# Side-chain requirements of a minibinder for an ArnR1-like winged helix-turn-helix protein

A site that mixes nonpolar side chains with polar groups poses a double problem: a binder must cover the nonpolar surface while offering hydrogen bonds to any polar atoms it takes out of water. The target here, an ArnR1-like winged helix-turn-helix domain-containing protein from the TACK group of archaea, presented such a site across its helices and loops.

Target sequence: MREGLPLSEKILQTLHNLCATAPNLARKSEELAQVLQLDIKEVERILDNYSQEGYVKSFVNNEGKKHYYLTGSGIIKVCALFT

Starting minibinder, 71 residues: SEDEEEIEELIEEVMRELPKSKLSRSIRKRLKAQIEKTIKQMRKNNPDSSEPIKSFLKELLKYIKEEVKNN

All structures and binding outcomes described here came from prediction, and none was measured.

In the starting model, binder residues L23, I27, R30, L31, F56 and Y63 lay against the target helix spanning G72 to F82. Farther along binder helix 2 and the following loop, Q34, K37, T38, Q41, M42 and N46 met the target segment from H16 to L25. Each variant was made from, and compared with, the best design so far, called the reference.

## Helix 2 and its neighbours

In terms of predicted binding, Q41L was neither a gain nor a loss, and the starting design remained the reference. The glutamine in binder helix 2 had rested on target L25, and leucine reached both L25 and C19. A nonpolar side chain suited these neighbours chemically, but the added contact brought no evident benefit.

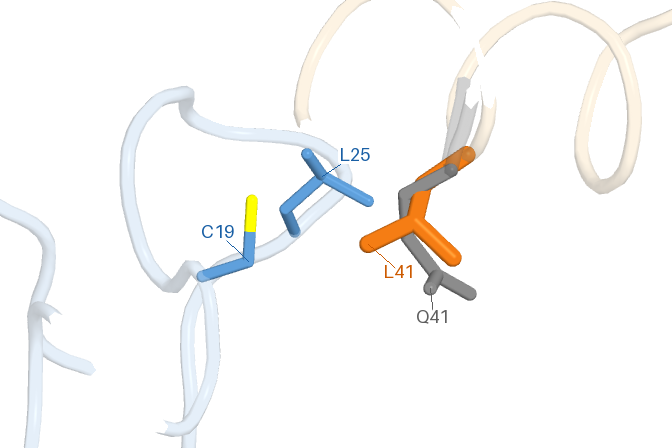
Q41L beside target C19 and L25, with the old side chain in gray, the new one in orange and target residues in blue. Here and below, any dashes link polar atoms that lie close in one sampled model; only those that persist from model to model count as bonds in the text.

With T38N on the binder, computed affinity decreased greatly, and the replacement was discarded. T38, in helix 2, had formed a hydrogen bond to target T21. Asparagine can also form hydrogen bonds, so the reach or branched shape of threonine may have mattered. The variant could not be placed reliably on the target, however, which left the cause uncertain.

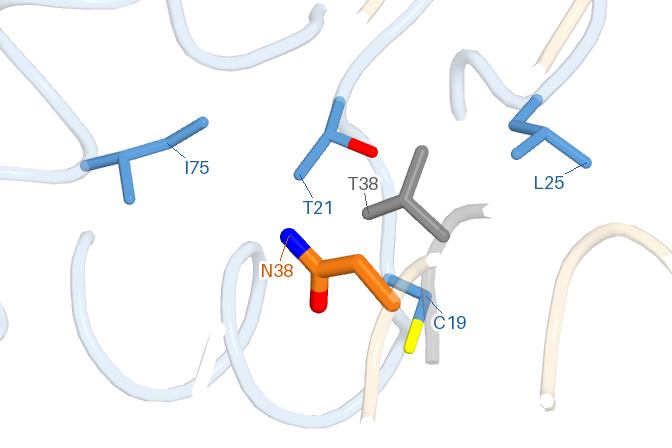
T38N with target C19, T21, L25 and I75.

Following I27T, the binder was predicted to bind more tightly, and this variant became the reference. Both isoleucine and threonine at this helix 2 position sat against target C79 and A80. Threonine keeps the branched shape while being smaller and more polar, which may have suited a partly exposed position, although the unchanged contacts did not explain the gain.

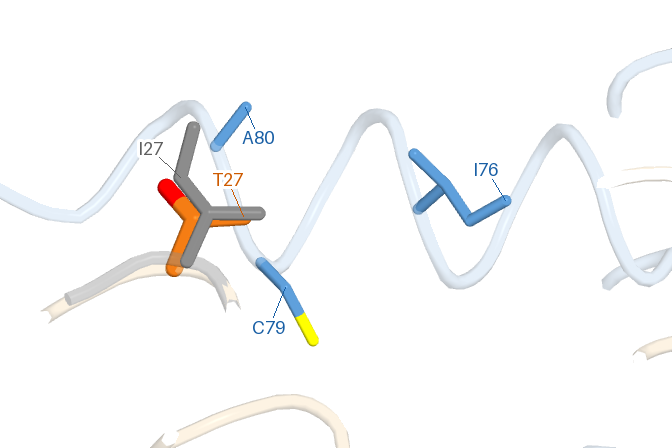
I27T with target I76, C79 and A80.

For Q34A/N45T/I64A, the computed call was far worse, and the reference stood. Binder Q34 had hydrogen-bonded to target H16 and lain against H16, T21 and I75, whereas alanine only grazed H16 and I75. Binder position 45 remained in faint contact with target N24 and L25, and I64A in helix 3 removed a marginal contact with target I76. Truncation of Q34 was the likeliest cause, but it was not tested alone.

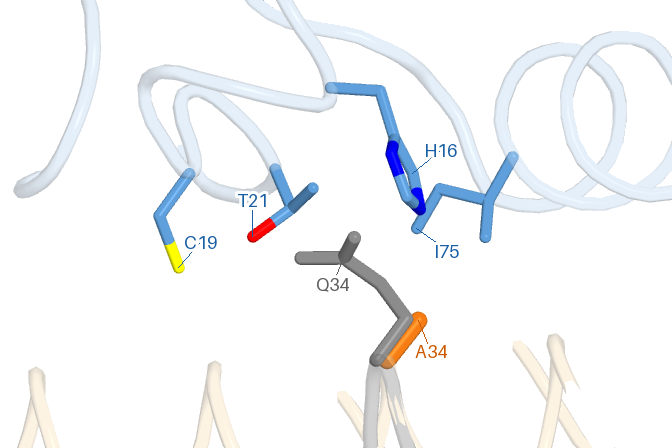
Q34A with target H16, C19, T21 and I75.

## Helix 3 opposite target G72 to I76

The Y63A variant outperformed the reference in predicted binding and took its place, carrying I27T forward. The tyrosine had covered target G72 and S73. Alanine kept the G72 contact, and binder E67 now reached target I76. Because glycine has no side chain, a small residue opposite it may have let the helices settle together more comfortably.

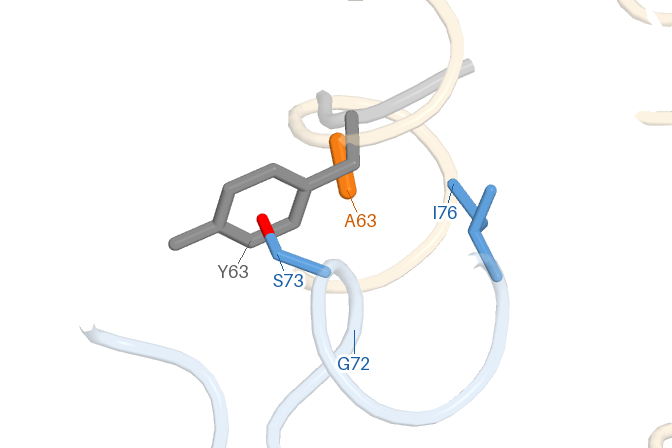
Y63A with target G72, S73 and I76.

In the E67Q variant, modelled recognition of the target was intact but no better, so the reference was retained. Glutamine leaned on target I76 just as glutamate had. The two have similar lengths, which suggested that the negative charge mattered little to this contact.

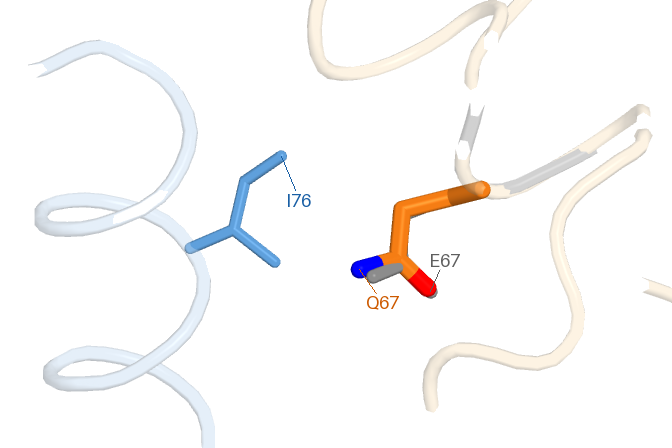
E67Q with target I76.

## The face shared by helices 2 and 3

T27A/Q34D/N46S was a step backward in predicted binding and was not kept. Binder A27 only brushed target C79 and A80, and S46 lacked the hydrogen bond that asparagine had made to target N24. D34 still hydrogen-bonded to target H16 but no longer lay against T21 or I75. Binder L31 and E67 also lost contact with target I76. Every new side chain was shorter, and the interface appeared to loosen in several places, so no single replacement could be blamed.

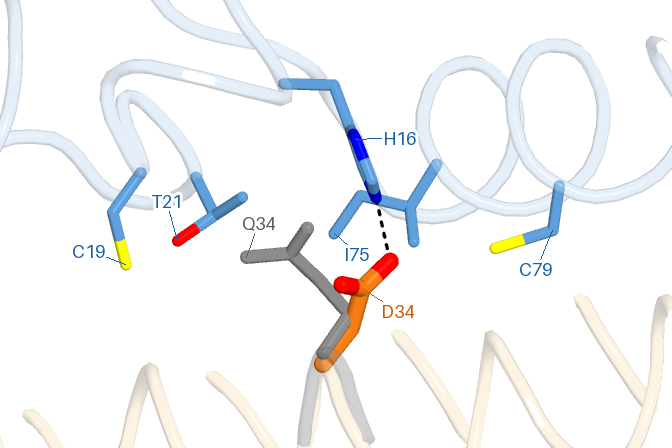
Q34D with target H16, C19, T21, I75 and C79.

With L23A/F56Y/E59S, computed affinity fell sharply, and the variant was set aside. Alanine at binder loop position 23 gave up the contact with target I76. In helix 3, F56 had touched target I75, whereas tyrosine hydrogen-bonded to H16 and met C19. Binder E59 had engaged target T71 and the G72 backbone, whereas serine bonded to T21.

The binder as a whole shifted. Its M42, L60 and E67 gained contacts with target C19, I75 and S73, respectively, while its T27, R30 and L31 lost those with A80, C79 and I76. The new hydrogen bonds apparently did not repay the disturbed nonpolar contacts, although the replacements could not be assessed separately.

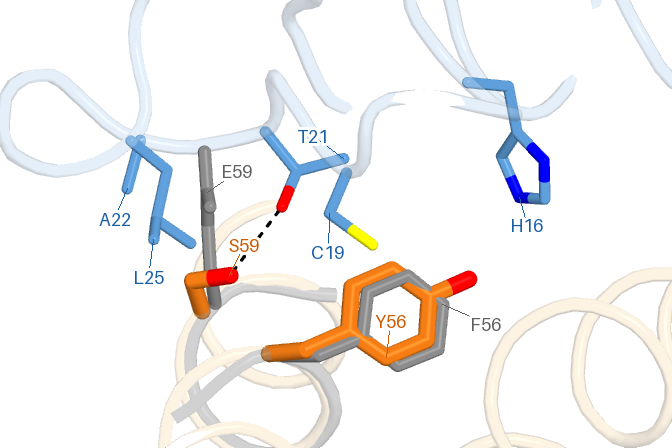
F56Y/E59S with target H16, C19, T21, A22 and L25, the old binder being laid onto the new pose.

## Helix 2 from target C79 to L25

Following L31I, the binder was expected to bind less tightly, and leucine was retained. Both isomers contacted target I76 and C79, but hydrogen bonds disappeared elsewhere, from binder N46 to target N24 and from binder E59 to the target G72 backbone. Moving the branch point nearer the main chain may have altered the seating of this reference enough to break them.

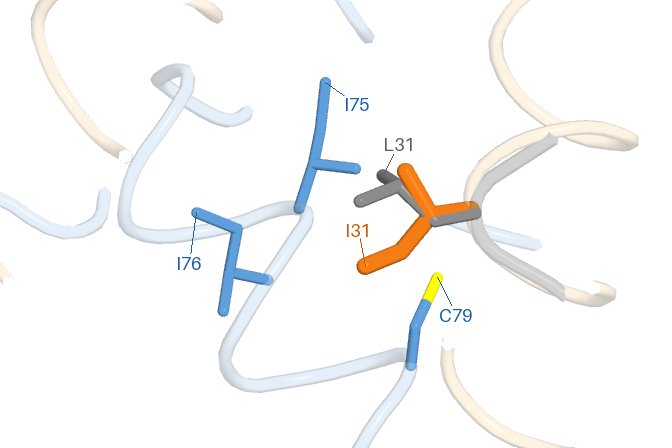
L31I with target I75, I76 and C79.

For R30A, the prediction was no difference, and the reference was unchanged. Arginine had lain along target C79 and F82, while alanine reached only C79. Binder T27 meanwhile gained hydrogen bonds to target T83 through its backbone and side chain, which may have offset the lost F82 contact.

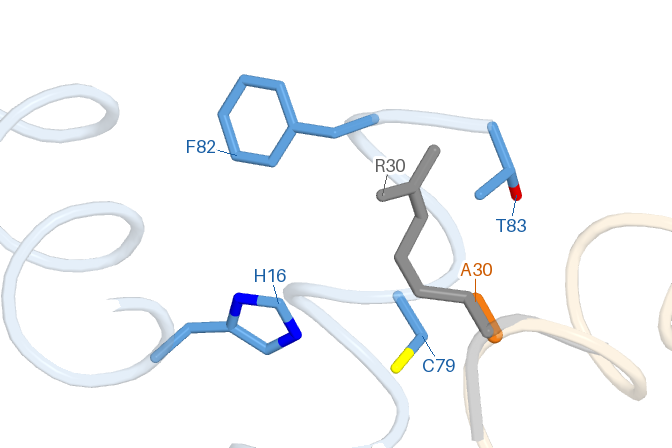
R30A with target H16, C79, F82 and T83.

The Q34T/M42L/E67V variant surpassed the reference in modelled binding, and its replacements were carried forward with I27T and Y63A. Binder T34 preserved the hydrogen bond to target H16 and the contact with I75, though not that with T21. Threonine, bearing both a hydroxyl and a methyl group, was chemically suited to this mixed setting. Binder L42 settled against target A22 and L25, which methionine had only skimmed, whereas V67 in helix 3 kept little of the contact with target I76.

Elsewhere, binder Q41 reached target C19, and binder N46 and P52 rested on target N24, while the N46 hydrogen bond and the contact of binder F56 with target I75 were lost. A closer fit to the target loop was a plausible explanation, but no replacement could be credited alone.

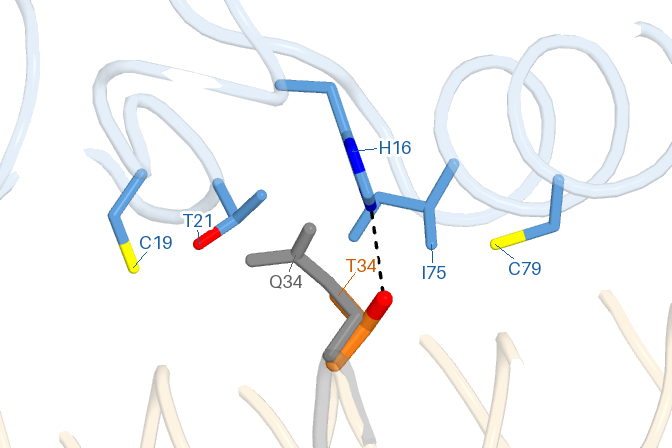
Q34T with target H16, C19, T21, I75 and C79.

## The rim beside target H16 and N24

In the K37R/D48N/P52E variant, predicted recognition was essentially unchanged, and the reference stayed. Arginine kept the lysine's contact with target C19 and added a hydrogen bond to the H16 backbone. Binder loop position 48 made no stable target contact in either form. In helix 3, E52 hydrogen-bonded to target N24, where proline had simply rested, while binder N46 lost its contact there. Polar bonds at a rim compete with water, which may have limited their value.

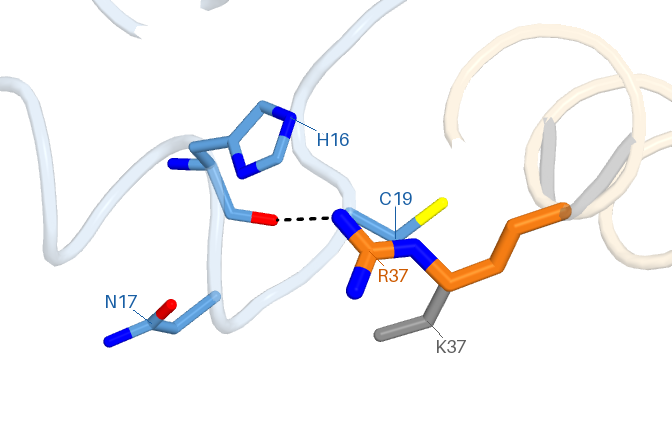
K37R with target H16, N17 and C19.

## Contacts along the target helix from G72 to F82

In terms of predicted binding, S24I/R30I/L31E was a step backward, and it was not adopted. Binder S24 had grazed target T83, whereas isoleucine met I76. I30 still lay against target C79 and F82 but could not supply the hydrogen bonds that arginine made to their backbone in this reference. E31 kept target C79 and lost I75 and I76.

Binder L23, T27 and T34 also lost contacts with target I76, A80 and I75, respectively, although binder N46 regained its bond to N24 and F56 its contact with I75. The cost of placing a carboxylate beside nonpolar side chains was a likely contributor, but it was not isolated.

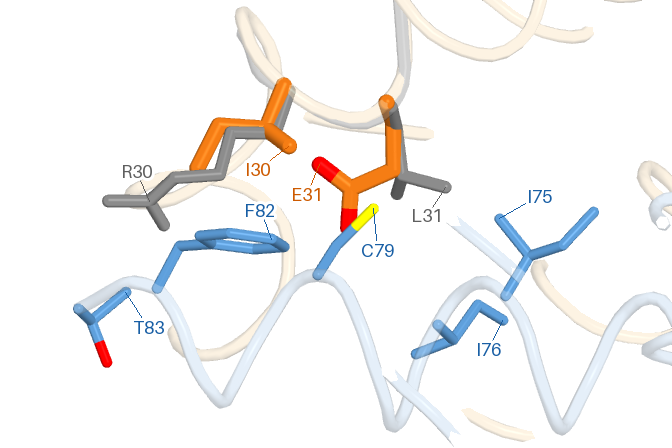
R30I/L31E with target I75, I76, C79, F82 and T83.

With L31I made on the current reference, computed affinity was about the same, and leucine again stayed. Isoleucine held target I76 and C79 but lost I75, which binder F56 picked up. The hydrogen bonds that this replacement had broken earlier were already absent from this reference, perhaps explaining why it now carried no clear cost.

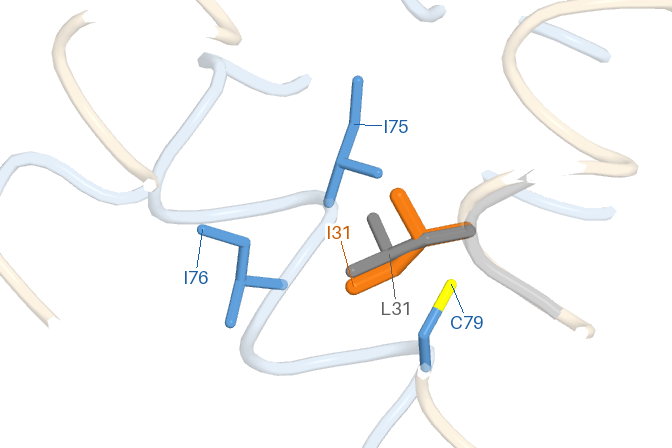
L31I beside target I75, I76 and C79.

Following E59D, the binder was predicted to bind about as tightly as the reference, which was kept. E59, in helix 3, had no persistent target contact at this stage. The shorter aspartate hydrogen-bonded to the target G72 backbone, and binder A63 gained contact with target S73. The contacts did not reveal why these additions brought no advantage.

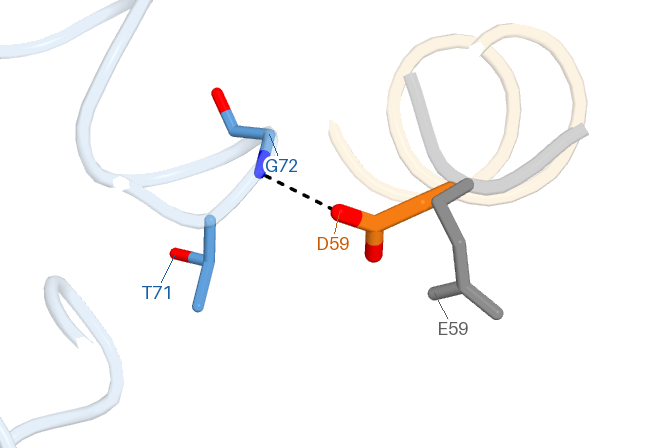
E59D with target T71 and G72.

For E9G/L31I/E59D, the computed call was no difference, leaving the reference in place. Binder position 9, in helix 1, had no lasting target contact before or after. The other replacements repeated their separate behaviour: I31 ceded target I75 to binder F56, D59 bonded to the target G72 backbone, and binder A63 reached target S73. Combining them uncovered no joint benefit.

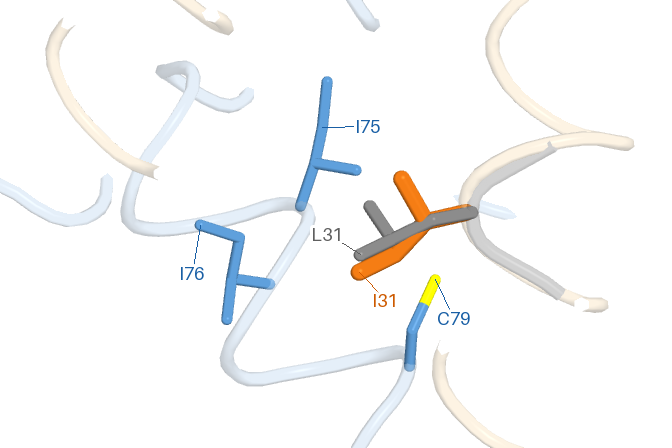
L31I shown against target I75, I76 and C79.

## Binder positions 52 and 37 at the rim

The P52E variant paralleled the reference in predicted binding and was not carried forward. Glutamate exchanged the proline's close contact with target N24 for a hydrogen bond, and binder N46 again lost its contact with that residue. The gain and the losses may have roughly cancelled.

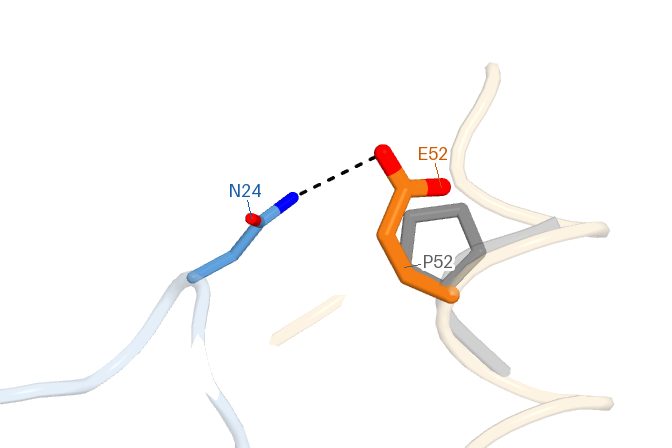
P52E with target N24.

In the K37R variant, modelled recognition was preserved without improvement, and the reference was retained. Like lysine, arginine lay against target C19, and its guanidinium group also reached the backbone of target H16 and N17. As in the earlier combination, these bonds may have done little more than replace bonds to water.

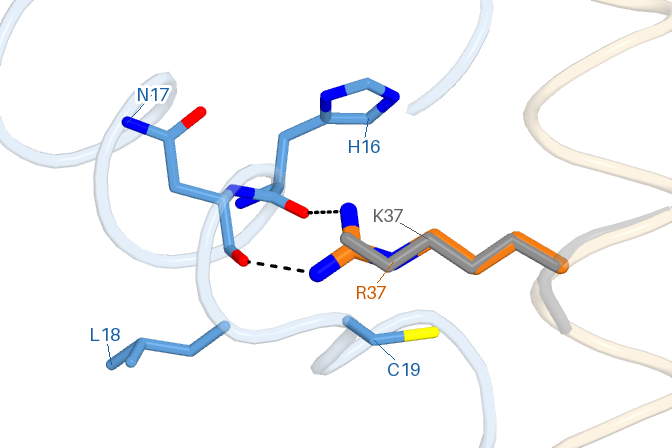
K37R with target H16, N17, L18 and C19.

## The interface as a whole

The best design was I27T/Q34T/M42L/Y63A/E67V. It was predicted to bind far better than the starting design, and its interface was modelled with confidence.

Final sequence: SEDEEEIEELIEEVMRELPKSKLSRSTRKRLKATIEKTIKQLRKNNPDSSEPIKSFLKELLKAIKEVVKNN

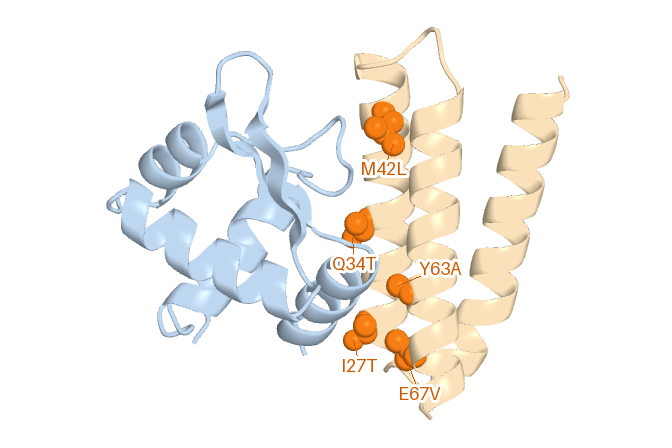
The final complex, with the target in pale blue, the binder in pale orange and side chains that differ from the start as orange spheres.

The predictions favored an interface carried mainly by binder helix 2. Over target I75, I76, C79 and A80, they favored nonpolar side chains at binder positions 23 and 31, with threonine preferred to isoleucine at 27. Near the middle, they favored threonine at 38, hydrogen-bonded to target T21, and a neutral residue at 34 able both to bond to target H16 and to touch I75. Leucine at 42 covered target A22 and L25, although its benefit, like that of T34 and V67, was seen only in combination. On helix 3, alanine was preferred to tyrosine at 63, opposite target G72.

The predictions disfavored asparagine at 38, as well as combinations that put alanine or aspartate at 34, placed a charge at 31, or shortened L23 while adding hydroxyl groups at 56 and 59. Leucine was the safer choice at 31, where tolerance of isoleucine depended on the surrounding design. Arginine at 30 was dispensable where tested alone, and neither leucine at 41 nor added hydrogen bonds from positions 37, 52 and 59 offered a predicted gain.